The starting design was a nanobody directed at ribosome-binding factor A from Ignavibacteriota.

Target sequence: MMSVRLNKINALLKEELSLIFLHKLQDPAIGLITITGVKVSPDLKVAKVYVSVYDKGLREDILNKLTDLRGLIRGQLAQRVRNIRRMPELNFYIDDTLDYVEKIENIFREIHKDDNKQDE

Starting nanobody: QVQLQESGGGLVQPGGSLRLSCAASGFTFILSTMSWVRQAPGEGREWVSSIEGHRQRAYYADSVKGRFTIARDNVKNTLYLLMDSLKSDDTAVYYCARSLSLKRPPDSWGQGTQVTVSS

In silico complex, binder last:
């Protein structure tokens, strides 16, 4: 019951934040910034927002910029989602899950490198 | 497409004032550090001033401190340079430039606007 409501709120905020990023925060020199997840606390006071930044060298800069803009982004989110009495505070985090997958796949490649010597 | 267009240059007497503008489009202005850079005839480019995006903290070269003021309008996507107490040494083409942060080199430049300080 409670987790179903939180999942619906998480999905709604992810969708609306994604639209804000797509239309108002995109920049050719930055490349794609993707909202990969939103997790609202059970008391609805805080939302963890996970973002993926393709260029690893930009991740710290982009995270700092988003953190500086938290209030502005929250205000724009509140304008789009008027059925929430109090919009949660936003905390931004880098999602490096794709990096983990790539890292694990590379480790498997190195481990199986000797097993596949018959290929070359 | 990134576009930066300067305006407001001209001929002014020593001690005079000018206001330069730079209209920006094609990128998210509030995410960018904006700069003014000038180039006098026969010389290299000289950094003049920079201003951060959201926080709008401003930085100046020693040669212009106290005389120039950089400002930005994040609603109109416009950068300004208010120049007071102009000297002949300020004669140059003034360029608007964009970088992602203070620690990164500019990635976009305007065409420049001429400022001439002459009696």
């Amino acid at each position: 019951m409670m987790s179903v409501r939180l999942n619906k709120i998480n999905a709604l905020l992810k969708e609306e934040l994604s639209l804000i990023f797509l239309h108002k925060l995109q920049d050719p020199a930055i490349g794609l910034i993707t909202i990969t997840g939103v997790k609202v606390s059970p008391d609805l006071k805080v939302a963890k927002v996970y973002v993926s930044v393709y260029d690893k060298g930009l991740r710290e800069d982009i995270l700092n910029k988003l953190t500086d803009l938290r209030g502005l982004i929250r205000g724009q989110l509140a304008q789009r989602v008027r059925n929430i009495r109090r919009m949660p505070e936003l905390n931004f985090y880098i999602d490096d899950t794709l990096d983990y997958v790539e890292k694990i796949e590379n480790i498997f490649r190195e481990i199986h490198k000797d097993d596949n010597k018959q290929d070359e | 497409q990134v576009q930066l267009q300067e305006s407001g240059g001209g001929l002014v007497q020593p001690g005079g004032s000018l206001r330069l503008s730079c209209a920006a489009s094609g990128f998210t202005f509030i995410l960018s550090t904006m700069s003014w850079v000038r180039q006098a005839p026969g010389e290299g480019r000289e950094w003049v001033s920079s201003i951060e995006g959201h926080r709008q903290r401003a930085y100046y070269a020693d040669s212009v401190k106290g005389r120039f003021t950089i400002a930005r309008d994040n609603v109109k996507n416009t950068l300004y340079l208010l120049m007071d107490s102009l000297k002949s040494d300020d004669t140059a083409v003034y360029y608007c430039a964009r970088s992602l942060s203070l620690k990164r080199p500019p990635d976009s430049w305007g065409q420049g606007t001429q400022v001439t300080v002459s009696s």

All structures here, and all gains, losses and ties, were computed rather than measured. Residues are numbered sequentially along each chain, not by an antibody scheme.

All three binding loops met the target. In CDR1, T28 lay along the target loop from L25 to D27, while I30 and L31 reached the target's helical L69 and K65. In CDR2, H54 and R55 gathered around target D68. In CDR3, L100 nestled against target A29, I30 and L58, and R98 and R104 formed salt bridges with target D27 and D61.

## Variant 1: position 54

The first mutation, H54->Y, enlarged a CDR2 ring that rested against target D68 and L69. Predicted binding improved, and the tyrosine was kept. It had the same partners, so perhaps the larger ring simply covered this helical surface better.

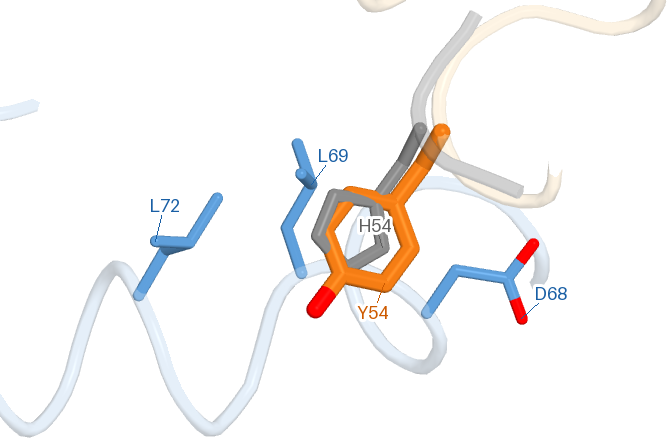
H54->Y is shown with the old side chain gray, the new one orange, and target D68, L69 and L72 blue. Here and below, any dashes link polar atoms that lie close in one sampled model; only those that persist from model to model count as bonds in the text.

## Variant 2: position 28

T28->N replaced a CDR1 threonine that touched target L25 and hydrogen-bonded to Q26 and D27. The modelled interaction got stronger, making this the best design so far. The asparagine bonded to the backbone of target K24 as well as Q26, while binder F27 gained contact with target P28 and binder I30 eased away from L69. An amide probably suited the loop's exposed backbone.

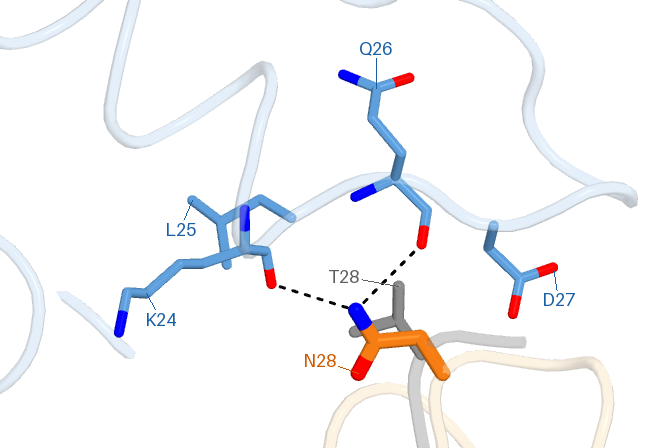
T28->N appears beside target K24, L25, Q26 and D27.

## Variant 3: positions 26, 54, 98 and 104

G26->L, Y54->N, R98->N and R104->N came together. The glycine had grazed target P28, the tyrosine had covered D68, L69 and L72, and the arginines had paired with D27 and D61. Predicted binding was greatly reduced, and the nanobody could not be placed reliably. Losing the ring and the salt bridges together was a plausible cause.

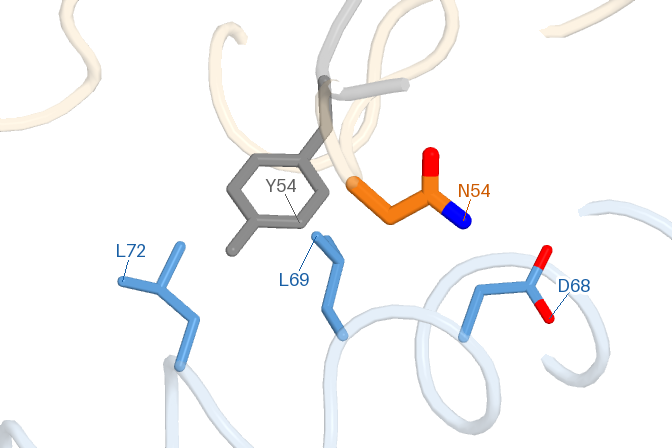
Y54->N is shown near target D68, L69 and L72.

## Variant 4: positions 28, 31, 98 and 104

N28->L and L31->M altered residues touching the target's K24 to D27 loop, while R98->F and R104->T replaced the partners of target D27 and D61. The modelled interaction became far weaker. No dependable arrangement emerged, possibly because both the amide and the positive charges were gone.

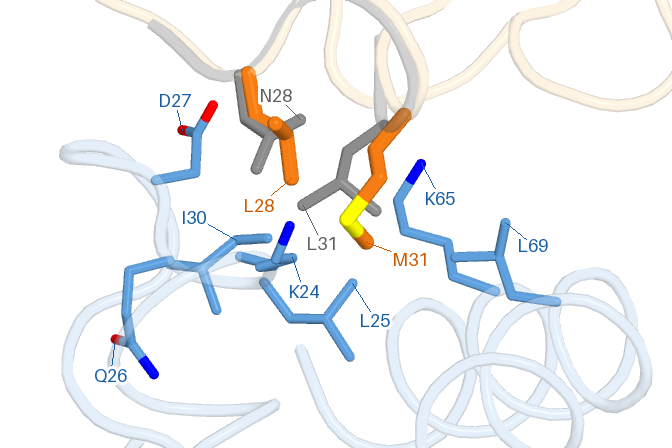
L31->M and N28->L are laid onto the earlier design's pose, near target K24 to D27 and K65.

## Variant 5: position 54

Y54->K put a flexible, positive side chain where the ring had met target D68, L69 and L72. This sharply reduced predicted binding and left the binding geometry uncertain. Even beside an aspartate, charge apparently could not substitute for a broad aromatic face.

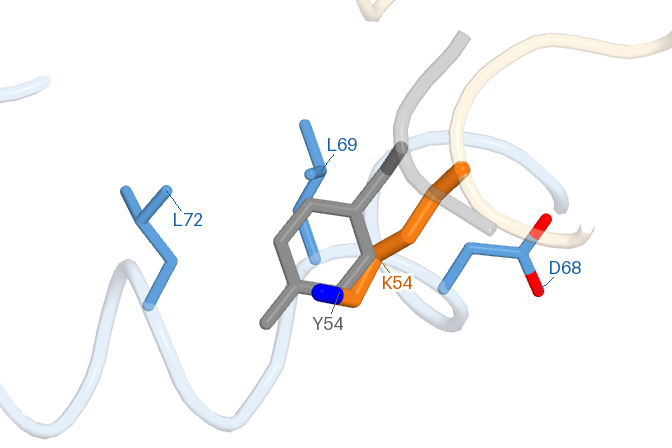
Target D68, L69 and L72 are drawn with Y54->K.

## Variant 6: position 55

R55->N exchanged the CDR2 arginine that formed a salt bridge with target D68. Predicted binding was essentially unchanged, so the best design so far retained arginine. The asparagine hydrogen-bonded to D68, which may have compensated, although binder E52 now lay near that like-charged residue.

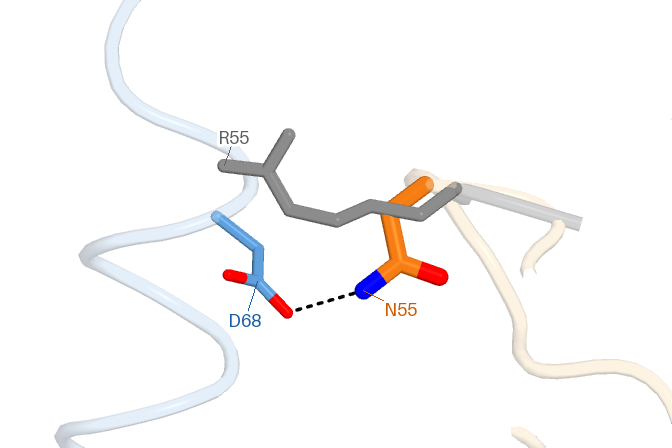
R55->N appears next to target D68.

## Variant 7: position 27

F27->W enlarged the CDR1 ring lying against target P28. The result was a much weaker modelled interaction. Tryptophan only brushed target H23 and Q26, and binder N28 lost its hydrogen bonds to K24 and D27, suggesting that the bulk had disturbed its neighbour.

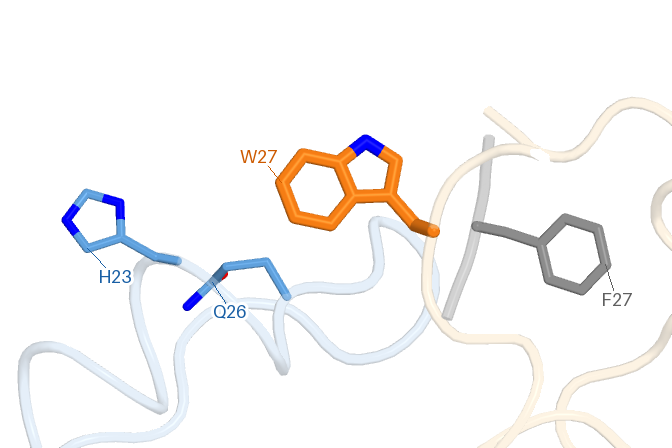
F27->W is shown near target H23 and Q26, with the old binder laid onto the new pose.

## Variant 8: positions 54, 56, 102 and 103

Y54->H restored histidine over target D68, L69 and L72. With it came Q56->G and L102->P, at sites without steady contacts, and K103->S, where lysine had skimmed target E60. Predicted binding fell steeply. Both binder H54 and R55 lost contact with D68. The reversal probably contributed, given the first variant, but glycine and proline could also have reshaped the loops.

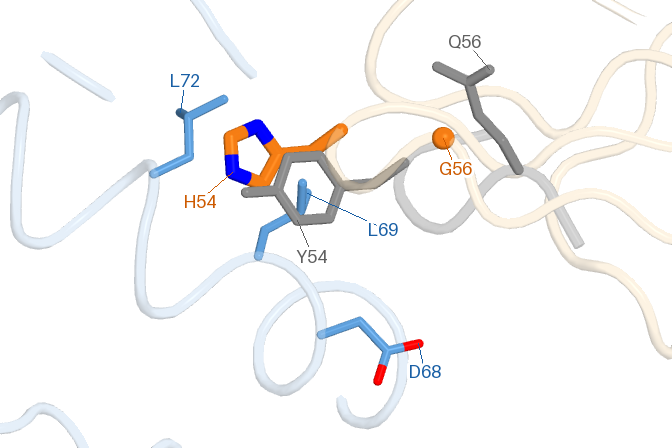
Y54->H and Q56->G are drawn with target D68, L69 and L72.

## Variant 9: positions 33, 55, 100 and 103

This variant combined T33->V, R55->N, L100->V and K103->R. The threonine had no steady partner, the arginine paired with target D68, the leucine sat against A29, I30 and L58, and the lysine just reached E60. Predicted binding improved, and all four mutations were carried forward.

Binder R103 formed salt bridges with target E60 and D61, V100 preserved the leucine's contacts, and N55 hydrogen-bonded to D68. Binder L31 and S101 settled against target I30 and D61, though F27 left P28 and E52 approached D68. Arginine's broad charged tip, suited to adjacent acids, offered a likely explanation, but that mutation was never tested alone.

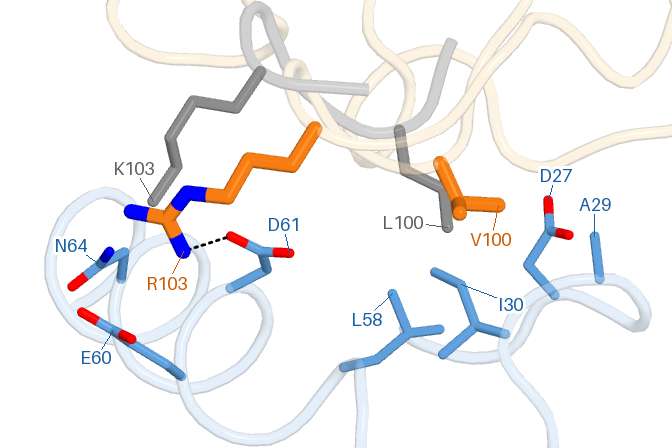
L100->V and K103->R appear with target A29, I30, L58, E60 and D61.

## Variant 10: positions 28, 30, 32 and 104

N28->Q lengthened the amide bonded to the target loop, while I30->V and S32->E changed residues lightly touching target L69 and D27. R104->K replaced an arginine that now paired with target D55 and leaned on L58. The modelled interaction weakened greatly, with no trustworthy placement. An acid near D27 might have been repelled, but the mutations' effects could not be separated.

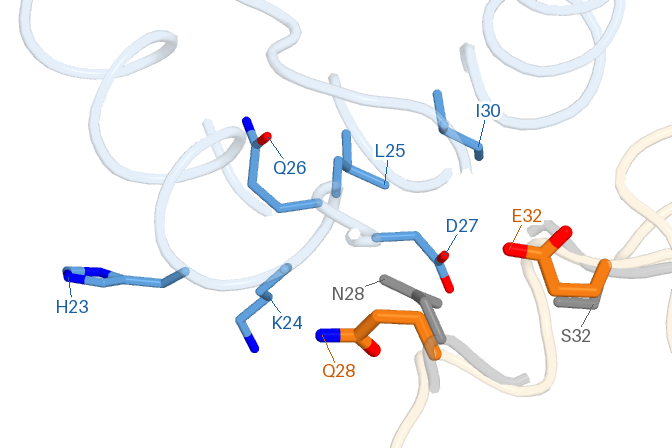
N28->Q and S32->E are overlaid on the earlier design's pose beside target H23 to D27 and I30.

## Variant 11: position 28

N28->M removed the amide that bonded to the backbone of target K24 and Q26. Predicted binding was much reduced. Methionine lay along target K24 to D27 and kept the main-chain bond to D27, while binder L31 shifted toward K65 and L69. Nonpolar contact seemed a poor replacement for the side-chain hydrogen bonds.

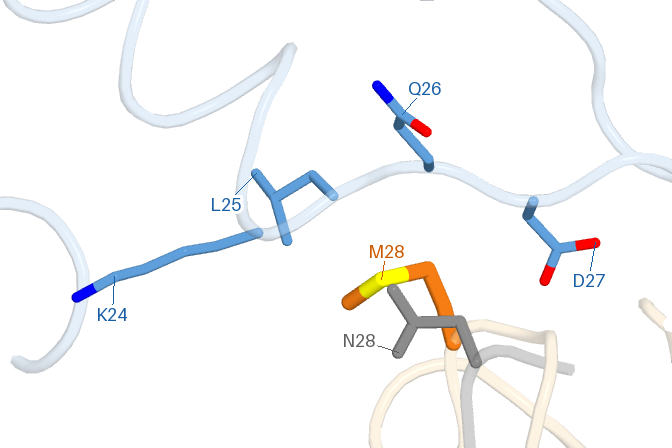
Target K24 to D27 are shown alongside N28->M.

## Variant 12: position 55

N55->K returned a positive charge to the site hydrogen-bonded to target D68. The modelled interaction held about level, and the asparagine stayed. Lysine touched D68, while binder R57 supplied a salt bridge to it. This position appeared to accept several polar residues.

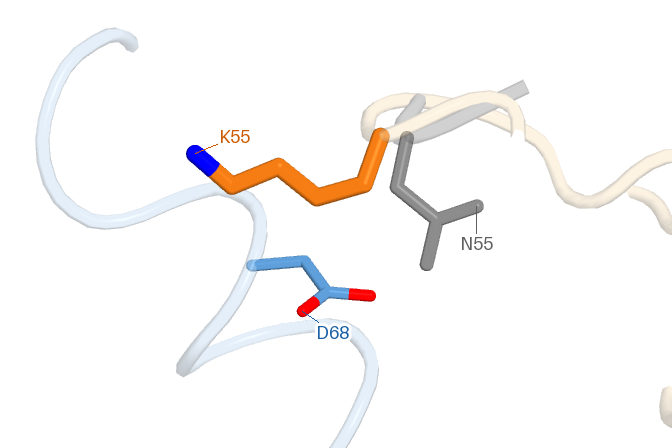
N55->K is drawn beside target D68.

## Variant 13: position 27

F27->H altered a ring that by now only grazed target D27. A large drop in predicted binding followed. Histidine grazed the same residue; elsewhere, binder S101 lost its packing against D61, while binder I30 and L31 gained helix contacts. These shifts did not clearly explain the drop, though phenylalanine may have supported CDR1's shape.

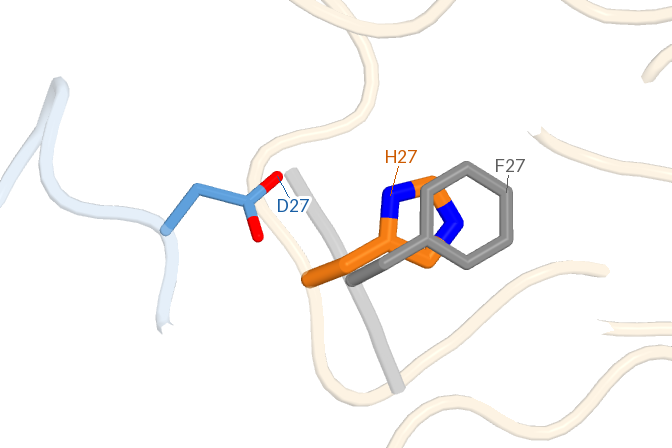
F27->H appears near target D27.

## Variant 14: positions 28, 33, 54 and 104

N28->T, Y54->F and R104->K changed residues facing the target's K24 to D27 loop, D68 and L69, and D55, respectively. V33->S changed one without a steady contact. The modelled interaction was far weaker, and its geometry unresolved. Though fairly conservative, these swaps may together have removed too much hydrogen-bonding capacity.

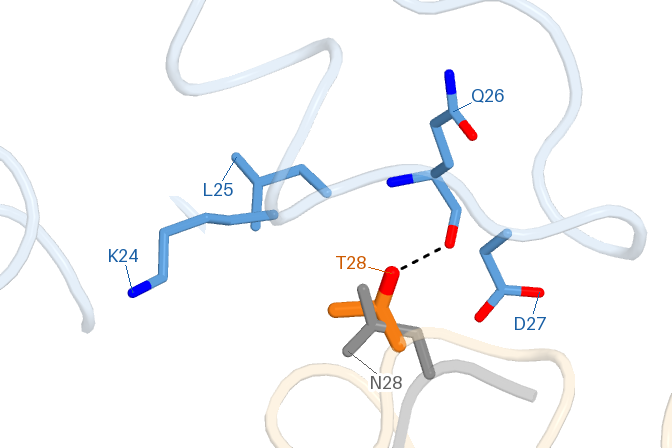
N28->T is shown with target K24 to D27.

## Variant 15: position 54

Y54->L placed a branched side chain where tyrosine rested on target D68 and L69. Predicted binding was strongly reduced. Leucine touched the same residues, so the contacts alone gave no explanation. Together with the histidine and lysine results, this suggested a preference for tyrosine's large, flat side chain.

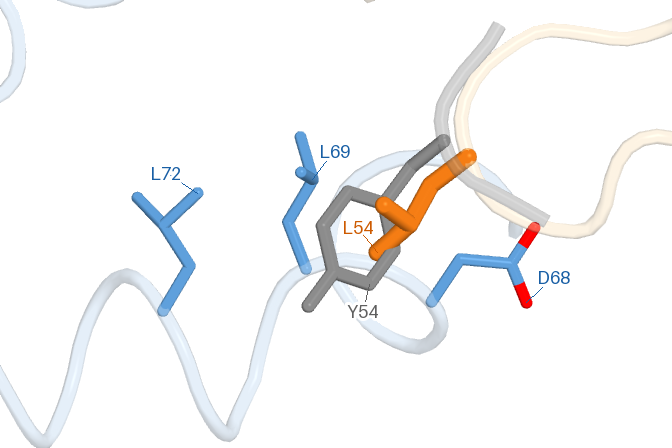
Y54->L appears beside target D68, L69 and L72.

## Variant 16: positions 30, 31, 103 and 104

In CDR1, I30->R changed a residue near target L69, and L31->H one against target L25 and I30. In CDR3, R103->S and R104->Y replaced the partners of target E60, D61 and D55. The modelled interaction got much weaker, and no reliable complex emerged. Both nonpolar fit and charge pairing probably suffered.

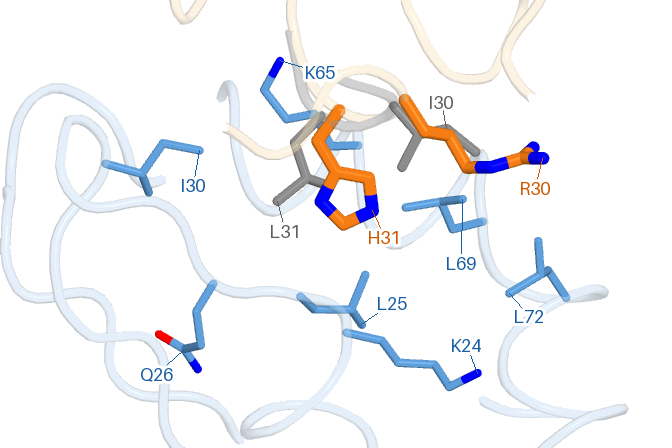
L31->H and I30->R are laid onto the earlier design's pose near target L25, I30, K65 and L69.

## Variant 17: positions 31, 98, 103 and 107

L31->H was joined by R98->N, R103->K and D107->L. The leucine had contacted target L25 and I30, the arginines had paired with D27, E60 and D61, and the aspartate had skimmed A29. Predicted binding dropped sharply, leaving the nanobody's position in doubt. Losing D27's partner and making position 31 polar were both possible causes.

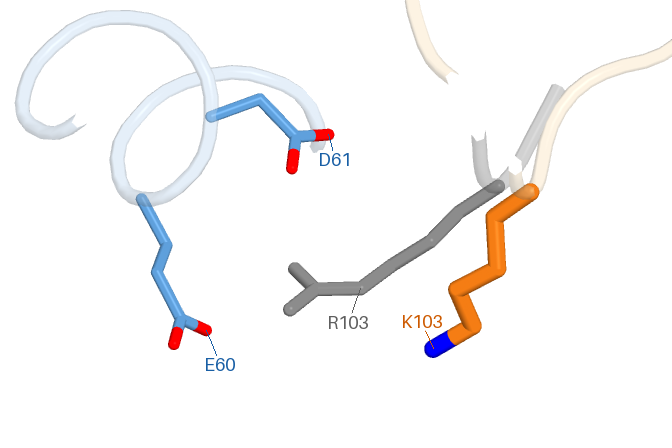
R103->K is overlaid on the earlier design's pose beside target E60 and D61.

## Variant 18: position 104

R104->T shortened the side chain that paired with target D55 and lay against L58. This made the modelled interaction far weaker. Threonine scarcely reached L58 and formed no salt bridge, so either charge or reach could have mattered.

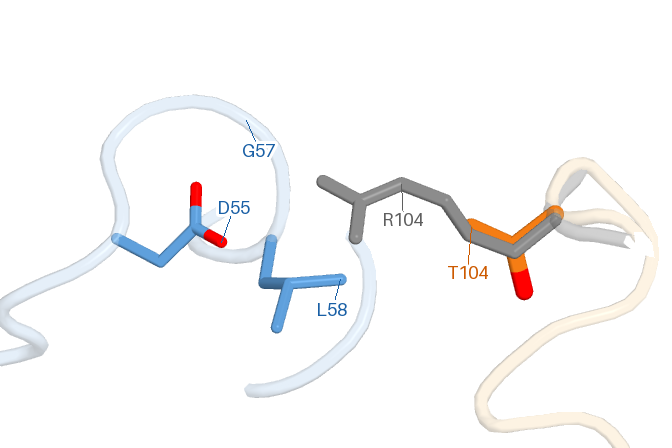
R104->T is drawn with target D55, G57 and L58.

## Variant 19: position 104

R104->I put a hydrophobic residue in place of that same partner of target D55 and L58. Predicted binding was again greatly reduced. Isoleucine maintained contact with L58, although binder V100 lost its own. Touching L58 was apparently insufficient without arginine's long, charged side chain.

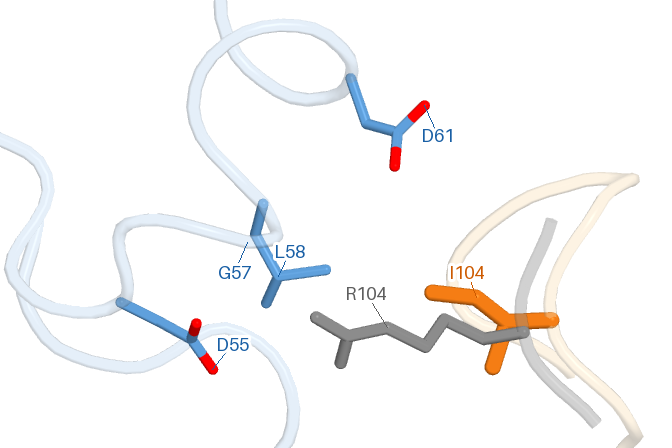
R104->I appears with target D55, G57, L58 and D61.

## The final design

The best design overall was variant 9: QVQLQESGGGLVQPGGSLRLSCAASGFNFILSVMSWVRQAPGEGREWVSSIEGYNQRAYYADSVKGRFTIARDNVKNTLYLLMDSLKSDDTAVYYCARSVSLRRPPDSWGQGTQVTVSS

It carried T28->N, T33->V, H54->Y, R55->N, L100->V and K103->R. Its predicted binding was greatly improved over the start, and its interface was modelled with moderate confidence.

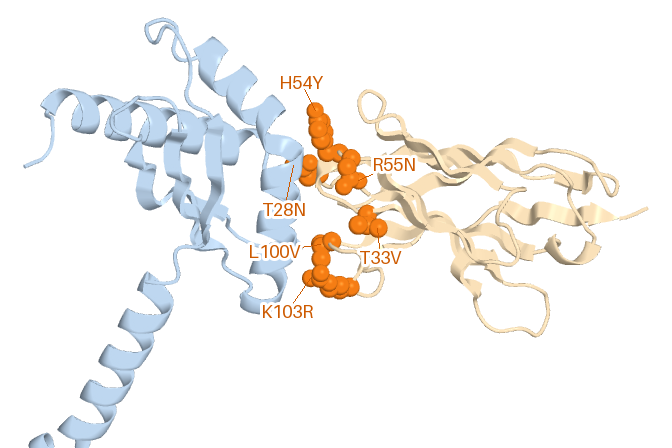
The final complex shows the target in pale blue and the binder in pale orange, with side chains that differ from the start as orange spheres.

Against this target, the predictions favored a binder with asparagine at 28 to hydrogen-bond to the target's loop backbone, tyrosine at 54 to cover D68 and L69, and arginine at 104 to reach D55. Single mutations supported each choice, and also supported keeping phenylalanine at 27.

With less direct evidence, they favored arginines at binder positions 98 and 103, facing target D27 and the E60 and D61 pair, and nonpolar residues at 31 and 100, facing target L25, A29, I30 and L58. Position 55 accepted arginine, asparagine or lysine. The changes to avoid, by these predictions, were stripping arginines from CDR3, trading the amide at 28 for a nonpolar chain, giving up the tyrosine ring at 54, and treating the rings tried at 27 as interchangeable.